The target is a bacterial DUF1993 domain-containing protein: MTSMMYAMAVESFVPGLNSLTSLLDKGAAYARESKLDLVNARLAPDMYTLAQQVQQACNYAKDGTVRLTGRIPAERDAVGTSFAGLKAEIARTIEHLDGVTAAAFEGAEGRDCSIDRSDEGFVITMDGLRFLRAWSLPHFYFHLVTAYDILRHNGVDIGKRDYASWIGDFVRPHN

The starting antibody Fv, numbered sequentially along its heavy (H:) and light (L:) chains, is: VH: EVQLVESGGGLVKPGGSLKLSCAASGFTISFGTMSWVRQTPEKRLEWVAMIPPFPDFTYYPDSVKGRFTISRDNAKNTLYLQMSSLRSEDTAMYYCARKSWESPSEYWGQGTLVTVSS VL: DIQMTQSPASQSASLGESVTITCLASQTVKRYLAWYQQKPGKSPQLLIYAASNLADGVPSRFSGSGSGTKFSFKISSLQAEDFVSYYCQQLSRPPYTFGGGTKLEIK

Nothing here has been tested at the bench; the structures and all effects on binding are a model's predictions.

The first step, H:Ser103Val in CDR-H3, leaves predicted affinity about where it was. The serine hydrogen-bonds to the backbone of target Asp46 and rests against target Met47 and Tyr48. Valine has no hydroxyl to offer, but it lies against Asp46 and Tyr48, and the neighbouring H:Glu102 picks up a backbone hydrogen bond to Tyr48. The losses and gains seem to cancel, and the starting sequence remains the working design.

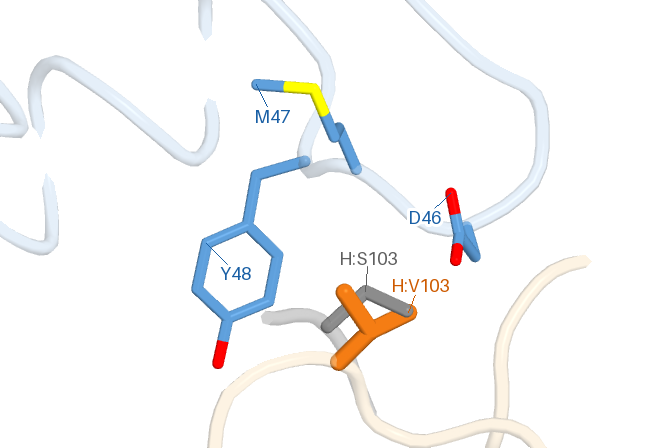
H:Ser103Val beside target Asp46, Met47 and Tyr48, with the old side chain in gray, the new one in orange and the target's residues in blue. Dashes in these pictures mark polar contacts in a single prediction; a bond that most other predictions lack is treated as absent in the text.

H:Tyr59Met, in CDR-H2, makes no appreciable difference to predicted affinity. The tyrosine covers target Gly121 and hydrogen-bonds to its backbone, whereas methionine only covers it. Elsewhere H:Phe57 meets target Phe122 and L:Ser92 gains a backbone hydrogen bond to target Ser118, which may offset the missing bond. The tyrosine stays.

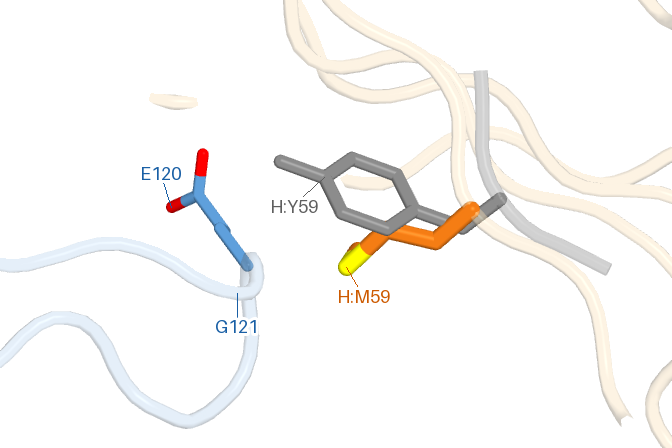
H:Tyr59Met with target Glu120 and Gly121.

With L:Ser92Asp in CDR-L3, predicted affinity is lower. The serine only grazes target Ser118, and the variant cannot be placed on the target reliably enough to read new contacts. One plausible cause is that the change brings a carboxylate up to a stretch of target already carrying Asp116, Asp119 and Glu120. The change is dropped.

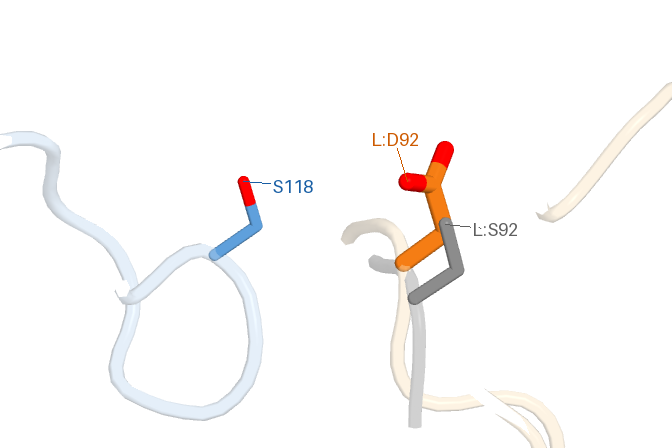
L:Ser92Asp next to target Ser118.

The next step pairs H:Phe31Gly in CDR-H1 with H:Ser103Pro in CDR-H3, and predicted affinity is higher. Neither residue at H:31 has a lasting contact with the target. The proline keeps the serine's packing against target Met47 and Tyr48 but gives up the hydrogen bond to Asp46. H:Arg98 and H:Ser100 let go of that aspartate too, and H:Trp101 no longer leans on target Glu120. In exchange, H:Glu102 settles against target Tyr48 and hydrogen-bonds to target Tyr60, while H:Phe54 reaches target Phe122.

Proline restricts the backbone and may hold CDR-H3 in a shape that presents H:Glu102 well, but removing a bulky ring from CDR-H1 could also let the loops resettle. The credit cannot be divided, and both changes enter the working design.

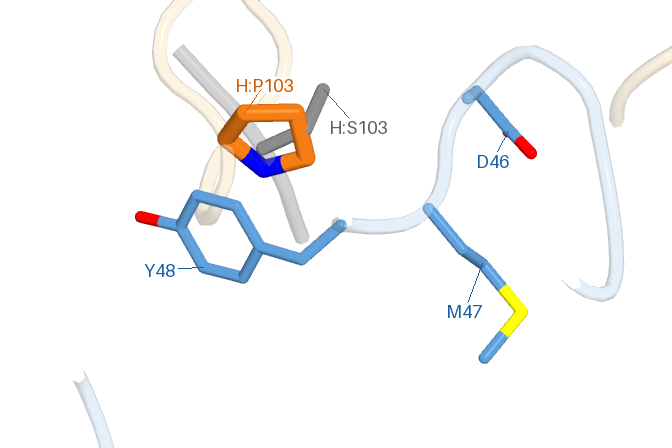
H:Ser103Pro with target Asp46, Met47 and Tyr48.

H:Pro53Thr, in CDR-H2, gives a far lower predicted affinity. This proline makes only glancing contact with target Glu120, and the variant has no trustworthy bound arrangement. So small a contact hardly explains so large a loss; more likely the proline helps shape its loop, which also has prolines at H:52 and H:55. It is retained.

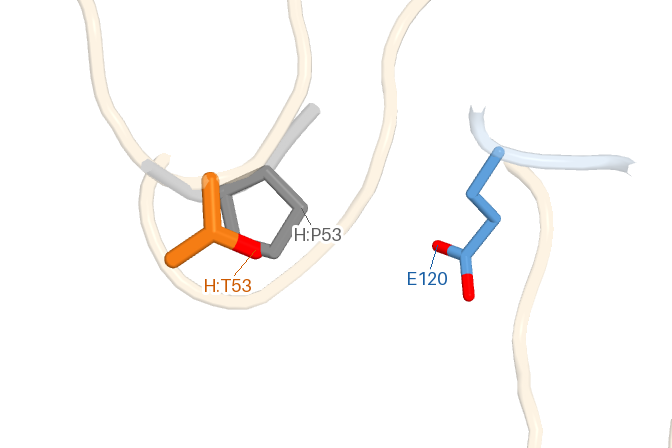
H:Pro53Thr near target Glu120, with the variant superposed on the earlier design's pose.

Predicted affinity is also much lower with L:Tyr96Arg in CDR-L3. The tyrosine lies against target Asp119 and hydrogen-bonds to the backbone of Ser118 and Gly121. Arginine instead bonds to the Asp119 backbone and forms a salt bridge with target Glu120, and H:Trp101, L:Ser92 and L:Pro94 add contacts to the same loop. However, H:Thr33 loses its packing on Glu120, and H:Glu102 comes away from target Tyr60. Complementary charge apparently cannot replace the tyrosine's fit to the backbone, so the working design keeps L:Tyr96.

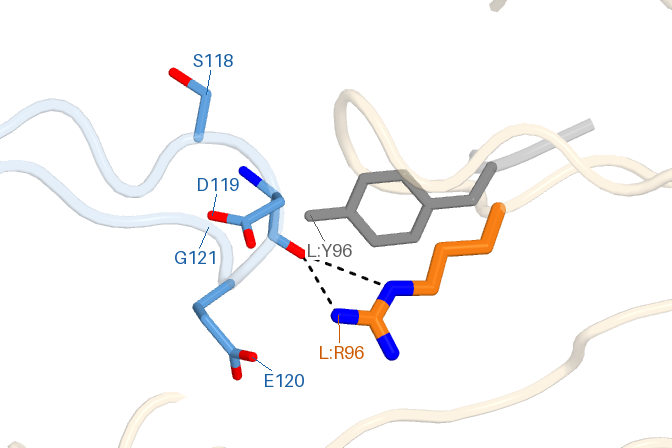
L:Tyr96Arg with target Ser118, Asp119, Glu120 and Gly121.

H:Tyr59Asn leaves predicted affinity essentially unchanged. The short amide loses the tyrosine's hydrogen bond and scarcely reaches target Gly121, while H:Trp101 regains packing and a hydrogen bond with target Glu120. Taken with the methionine result, this suggests that the ring and its hydroxyl are dispensable here. With nothing gained, the change is not adopted.

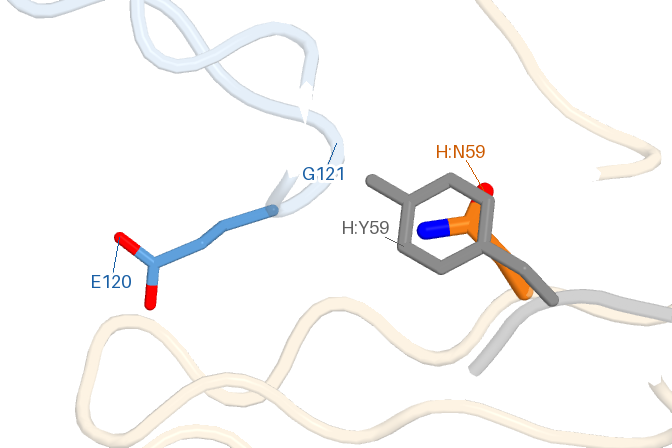
H:Tyr59Asn beside target Glu120 and Gly121.

Back in CDR-H3, H:Pro103Lys lowers predicted affinity. Lysine still covers target Met47 and Tyr48, and adds contact with Asp46 and a hydrogen bond to the Pro45 backbone, but its positive charge ends up near target Arg42. H:Arg98 recovers its salt bridge to Asp46, while H:Glu102 leaves target Tyr60 and His143 for Met47 and Phe142. Both the repulsion and the displaced glutamate could contribute, and the lysine is set aside.

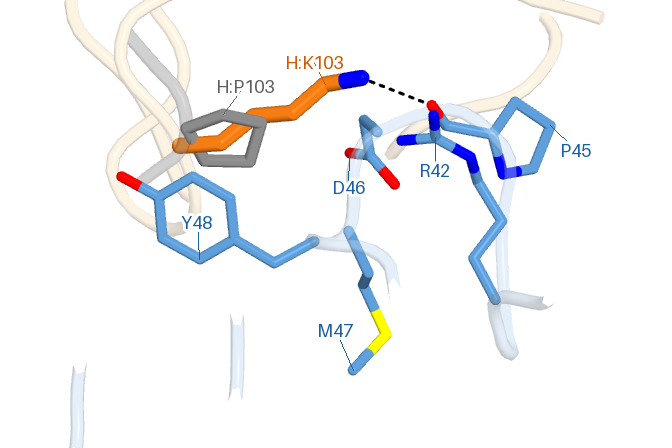
H:Pro103Lys among target Arg42, Pro45, Asp46, Met47 and Tyr48.

H:Pro103Phe likewise comes out lower in predicted affinity. Like proline, phenylalanine sits against target Met47 and Tyr48. It and H:Glu102 gain backbone hydrogen bonds to Tyr48, and H:Lys99 pairs with target Asp119. Yet H:Glu102 again loses target Tyr60 and His143. Since a neutral ring and a charged chain share this loss, I infer that proline's advantage over them lies in how it positions its neighbour. H:Pro103 stays.

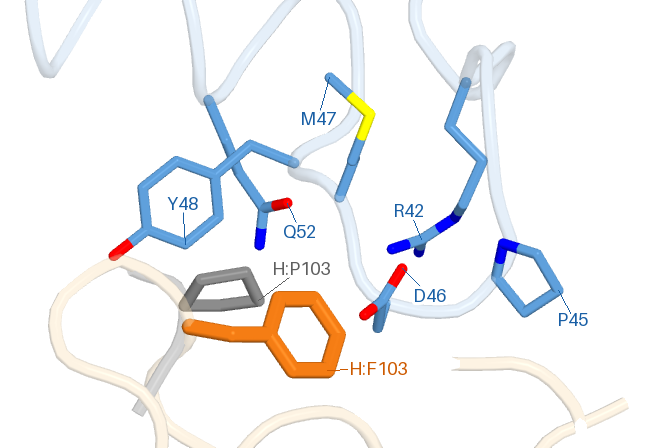
H:Pro103Phe with target Arg42, Pro45, Asp46, Met47, Tyr48 and Gln52.

When H:Pro103Val is combined with L:Tyr32Glu in CDR-L1, predicted affinity is lower. Valine keeps the contacts with target Met47 and Tyr48 and adds Asp46. H:Glu102 gains a backbone hydrogen bond to Tyr48 but loses its packing on target Tyr60 and its bond to His143. In the light chain, a tyrosine that hydrogen-bonds to target Asp116 and rests on Ser118 gives way to a carboxylate close to target Asp119. Either change could be responsible, and neither is carried forward.

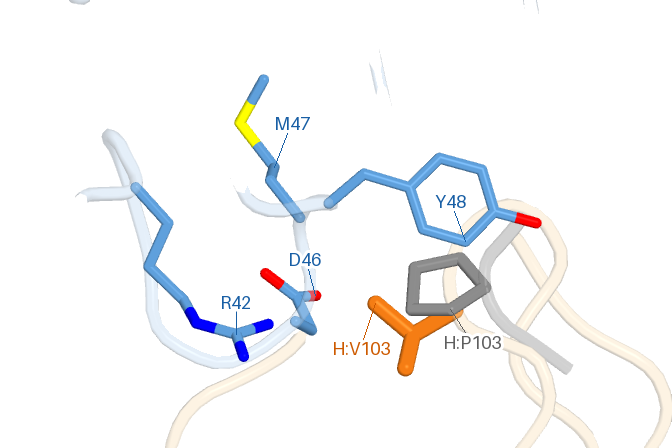
H:Pro103Val beside target Arg42, Asp46, Met47 and Tyr48.

H:Arg98Leu, at the base of CDR-H3, gives a higher predicted affinity. In the working design the arginine has already lost its salt bridge to target Asp46, and leucine has no persistent contact either. The differences appear elsewhere: H:Trp101 now lies against target Arg117, and H:Phe54 eases off target Phe122. The benefit is presumably indirect, perhaps because a compact nonpolar residue seats the loop better. H:Leu98 joins the working design.

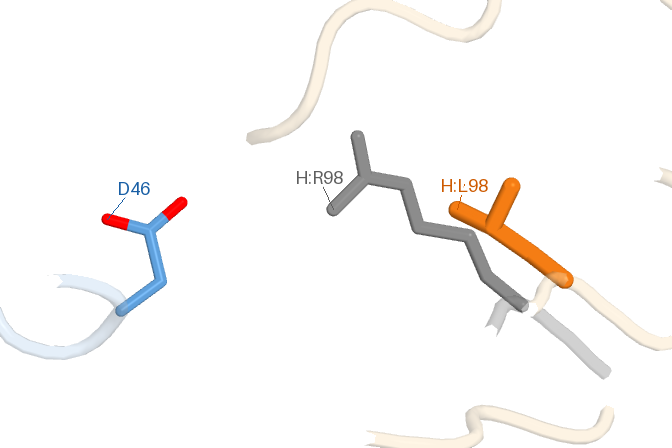
H:Arg98Leu with target Asp46.

Predicted affinity is far lower after H:Pro52Asn in CDR-H2. The proline sits against the ring of target Phe122, and the asparagine variant yields no dependable complex to compare. Proline and aromatic rings pair well, so a more flexible, polar residue may sacrifice both that contact and the shape of the loop. The change is discarded.

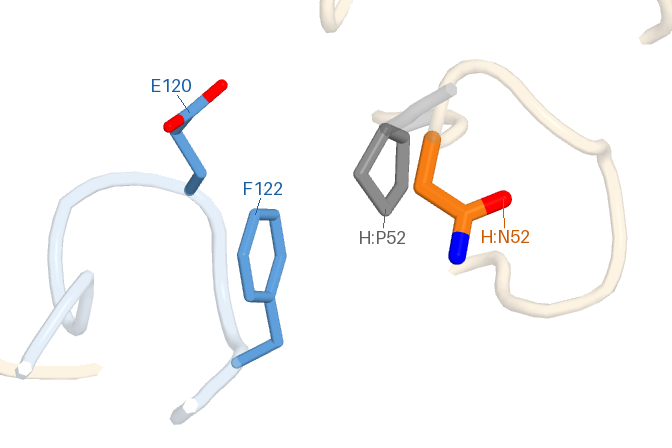
H:Pro52Asn near target Glu120 and Phe122, with the variant overlaid on the earlier design's pose.

With H:Ser100Gly in CDR-H3, predicted affinity is higher. Neither the serine at this stage nor the glycine holds on to the target, but the adjacent H:Trp101 gains contact with target His139, on a helix. Glycine allows backbone angles that other residues disfavor, which may let the indole reach that surface. The working design takes on H:Gly100.

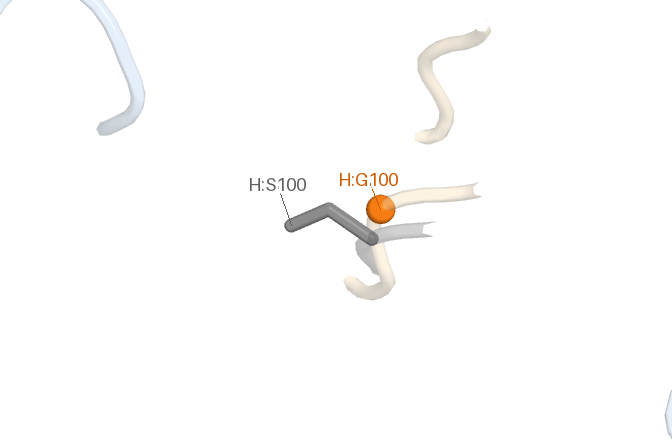
H:Ser100Gly, with no target residue near enough to be drawn.

H:Pro53Val results in lower predicted affinity. The proline now has no stable contact with the target, and valine merely brushes target Glu120, so the contacts do not explain the loss. Both a polar and a nonpolar replacement have cost something here, which fits a role for the proline in setting the CDR-H2 backbone. It remains in place.

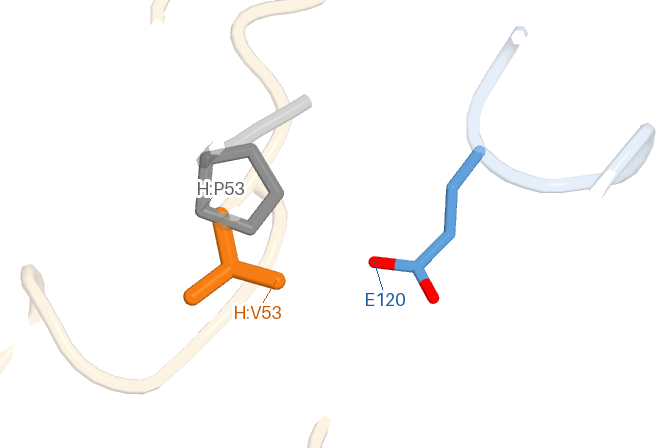
H:Pro53Val next to target Glu120.

Together, H:Phe54Glu in CDR-H2 and L:Ser92Val in CDR-L3 leave predicted affinity much lower. The phenylalanine's light touch on target Phe122 disappears, while valine skims target Ser118 much as serine does. Beyond the changed sites, H:Pro55 loses Phe122 and H:Pro104 loses target Tyr48. An extra negative charge near the target's acidic loop may unsettle the fit, but the valine's share is unknown. Both changes are left behind.

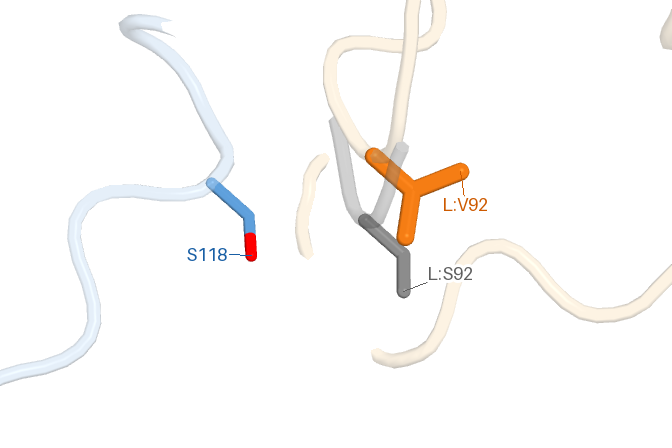
L:Ser92Val beside target Ser118.

A step combining H:Pro104Ser and H:Ser105Gly in CDR-H3 sends predicted affinity far lower. The proline rests on target Tyr48, which serine hardly reaches, and H:105 has no steady partner either way. Although L:Asp56 gains a hydrogen bond to target Gln52, packing is lost between H:Trp101 and target His139, H:Glu102 and target Tyr60, and H:Pro55 and target Phe122. Both changes should loosen the backbone, which could explain such widespread losses, though their effects cannot be separated. Neither is kept.

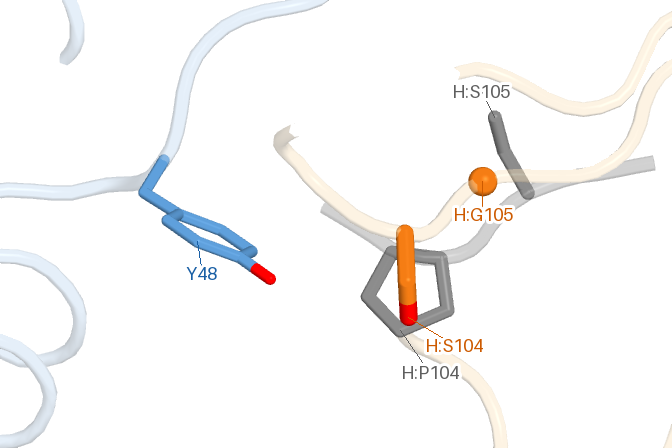
H:Pro104Ser and H:Ser105Gly with target Tyr48.

Predicted affinity holds roughly level with L:Leu91His in CDR-L3. Histidine lies against target Asp119 as leucine does. The main-chain hydrogen bond to that aspartate goes, while L:Ser92 gains a backbone hydrogen bond to target Ser118. It looks like an even trade, and the working design keeps its leucine.

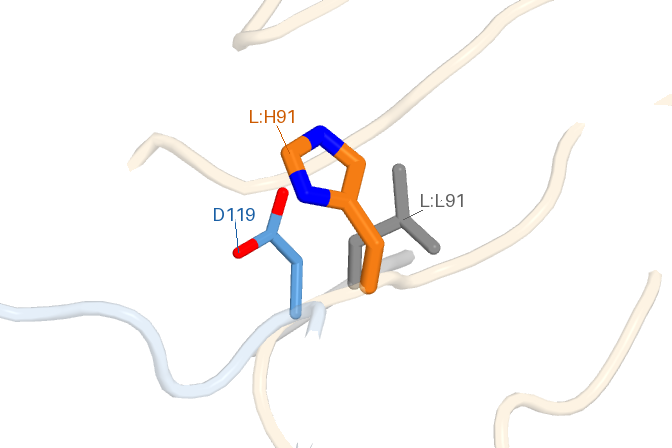
L:Leu91His against target Asp119.

The best design overall carries H:Phe31Gly, H:Arg98Leu, H:Ser100Gly and H:Ser103Pro. Its predicted affinity is far higher than that of the start, and its interface is modelled with moderate confidence. Its sequence is: VH: EVQLVESGGGLVKPGGSLKLSCAASGFTISGGTMSWVRQTPEKRLEWVAMIPPFPDFTYYPDSVKGRFTISRDNAKNTLYLQMSSLRSEDTAMYYCALKGWEPPSEYWGQGTLVTVSS VL: DIQMTQSPASQSASLGESVTITCLASQTVKRYLAWYQQKPGKSPQLLIYAASNLADGVPSRFSGSGSGTKFSFKISSLQAEDFVSYYCQQLSRPPYTFGGGTKLEIK

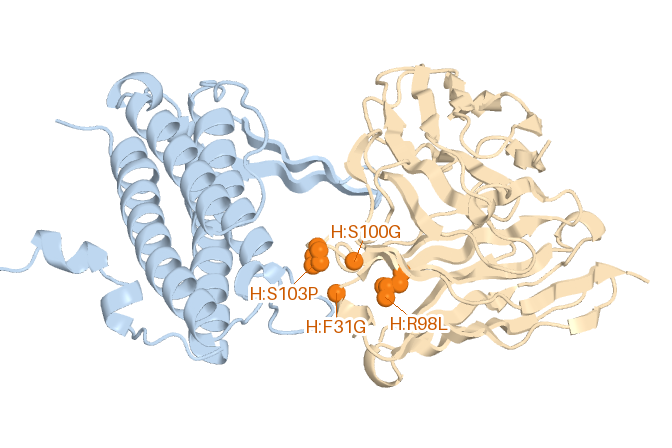
The whole final complex, with the target in pale blue, the binder in pale orange and the side chains that differ from the start as orange spheres.

The predictions favor a binder that holds two parts of this target. One is the acidic stretch from Asp116 to Phe122, which is met mostly by neutral hydrogen bonding and close packing. L:Tyr96 bonds to the backbone of target Ser118 and Gly121, L:Tyr32 to Asp116 and H:Thr33 to Glu120, while H:Pro52 and H:Pro55 give Phe122 a nonpolar surface. There is more latitude at H:59, which accepts methionine or asparagine, and at L:91, which accepts histidine.

The other is the target loop around Met47 and Tyr48, together with the nearby helices. Here the favored arrangement has prolines at H:103 and H:104 against Tyr48, a large aromatic at H:101 against target Trp135 and His139, and a glutamate at H:102 hydrogen-bonding to target Gln56, Tyr60 and His143. The case for those last two positions rests on contacts, since neither is varied. Behind them, leucine at H:98 and glycine at H:100 are preferred without engaging the target themselves.

The predictions argue against replacing the prolines at H:52 and H:53, putting lysine or phenylalanine at H:103, or trading L:Tyr96 for arginine. With less certainty, because much of the evidence comes from paired changes, they also disfavor loosening H:104 and H:105 or adding carboxylates near the acidic stretch. An added salt bridge does not by itself bring higher predicted affinity, and every variant seen to weaken the contact between H:Glu102 and target Tyr60 comes out lower.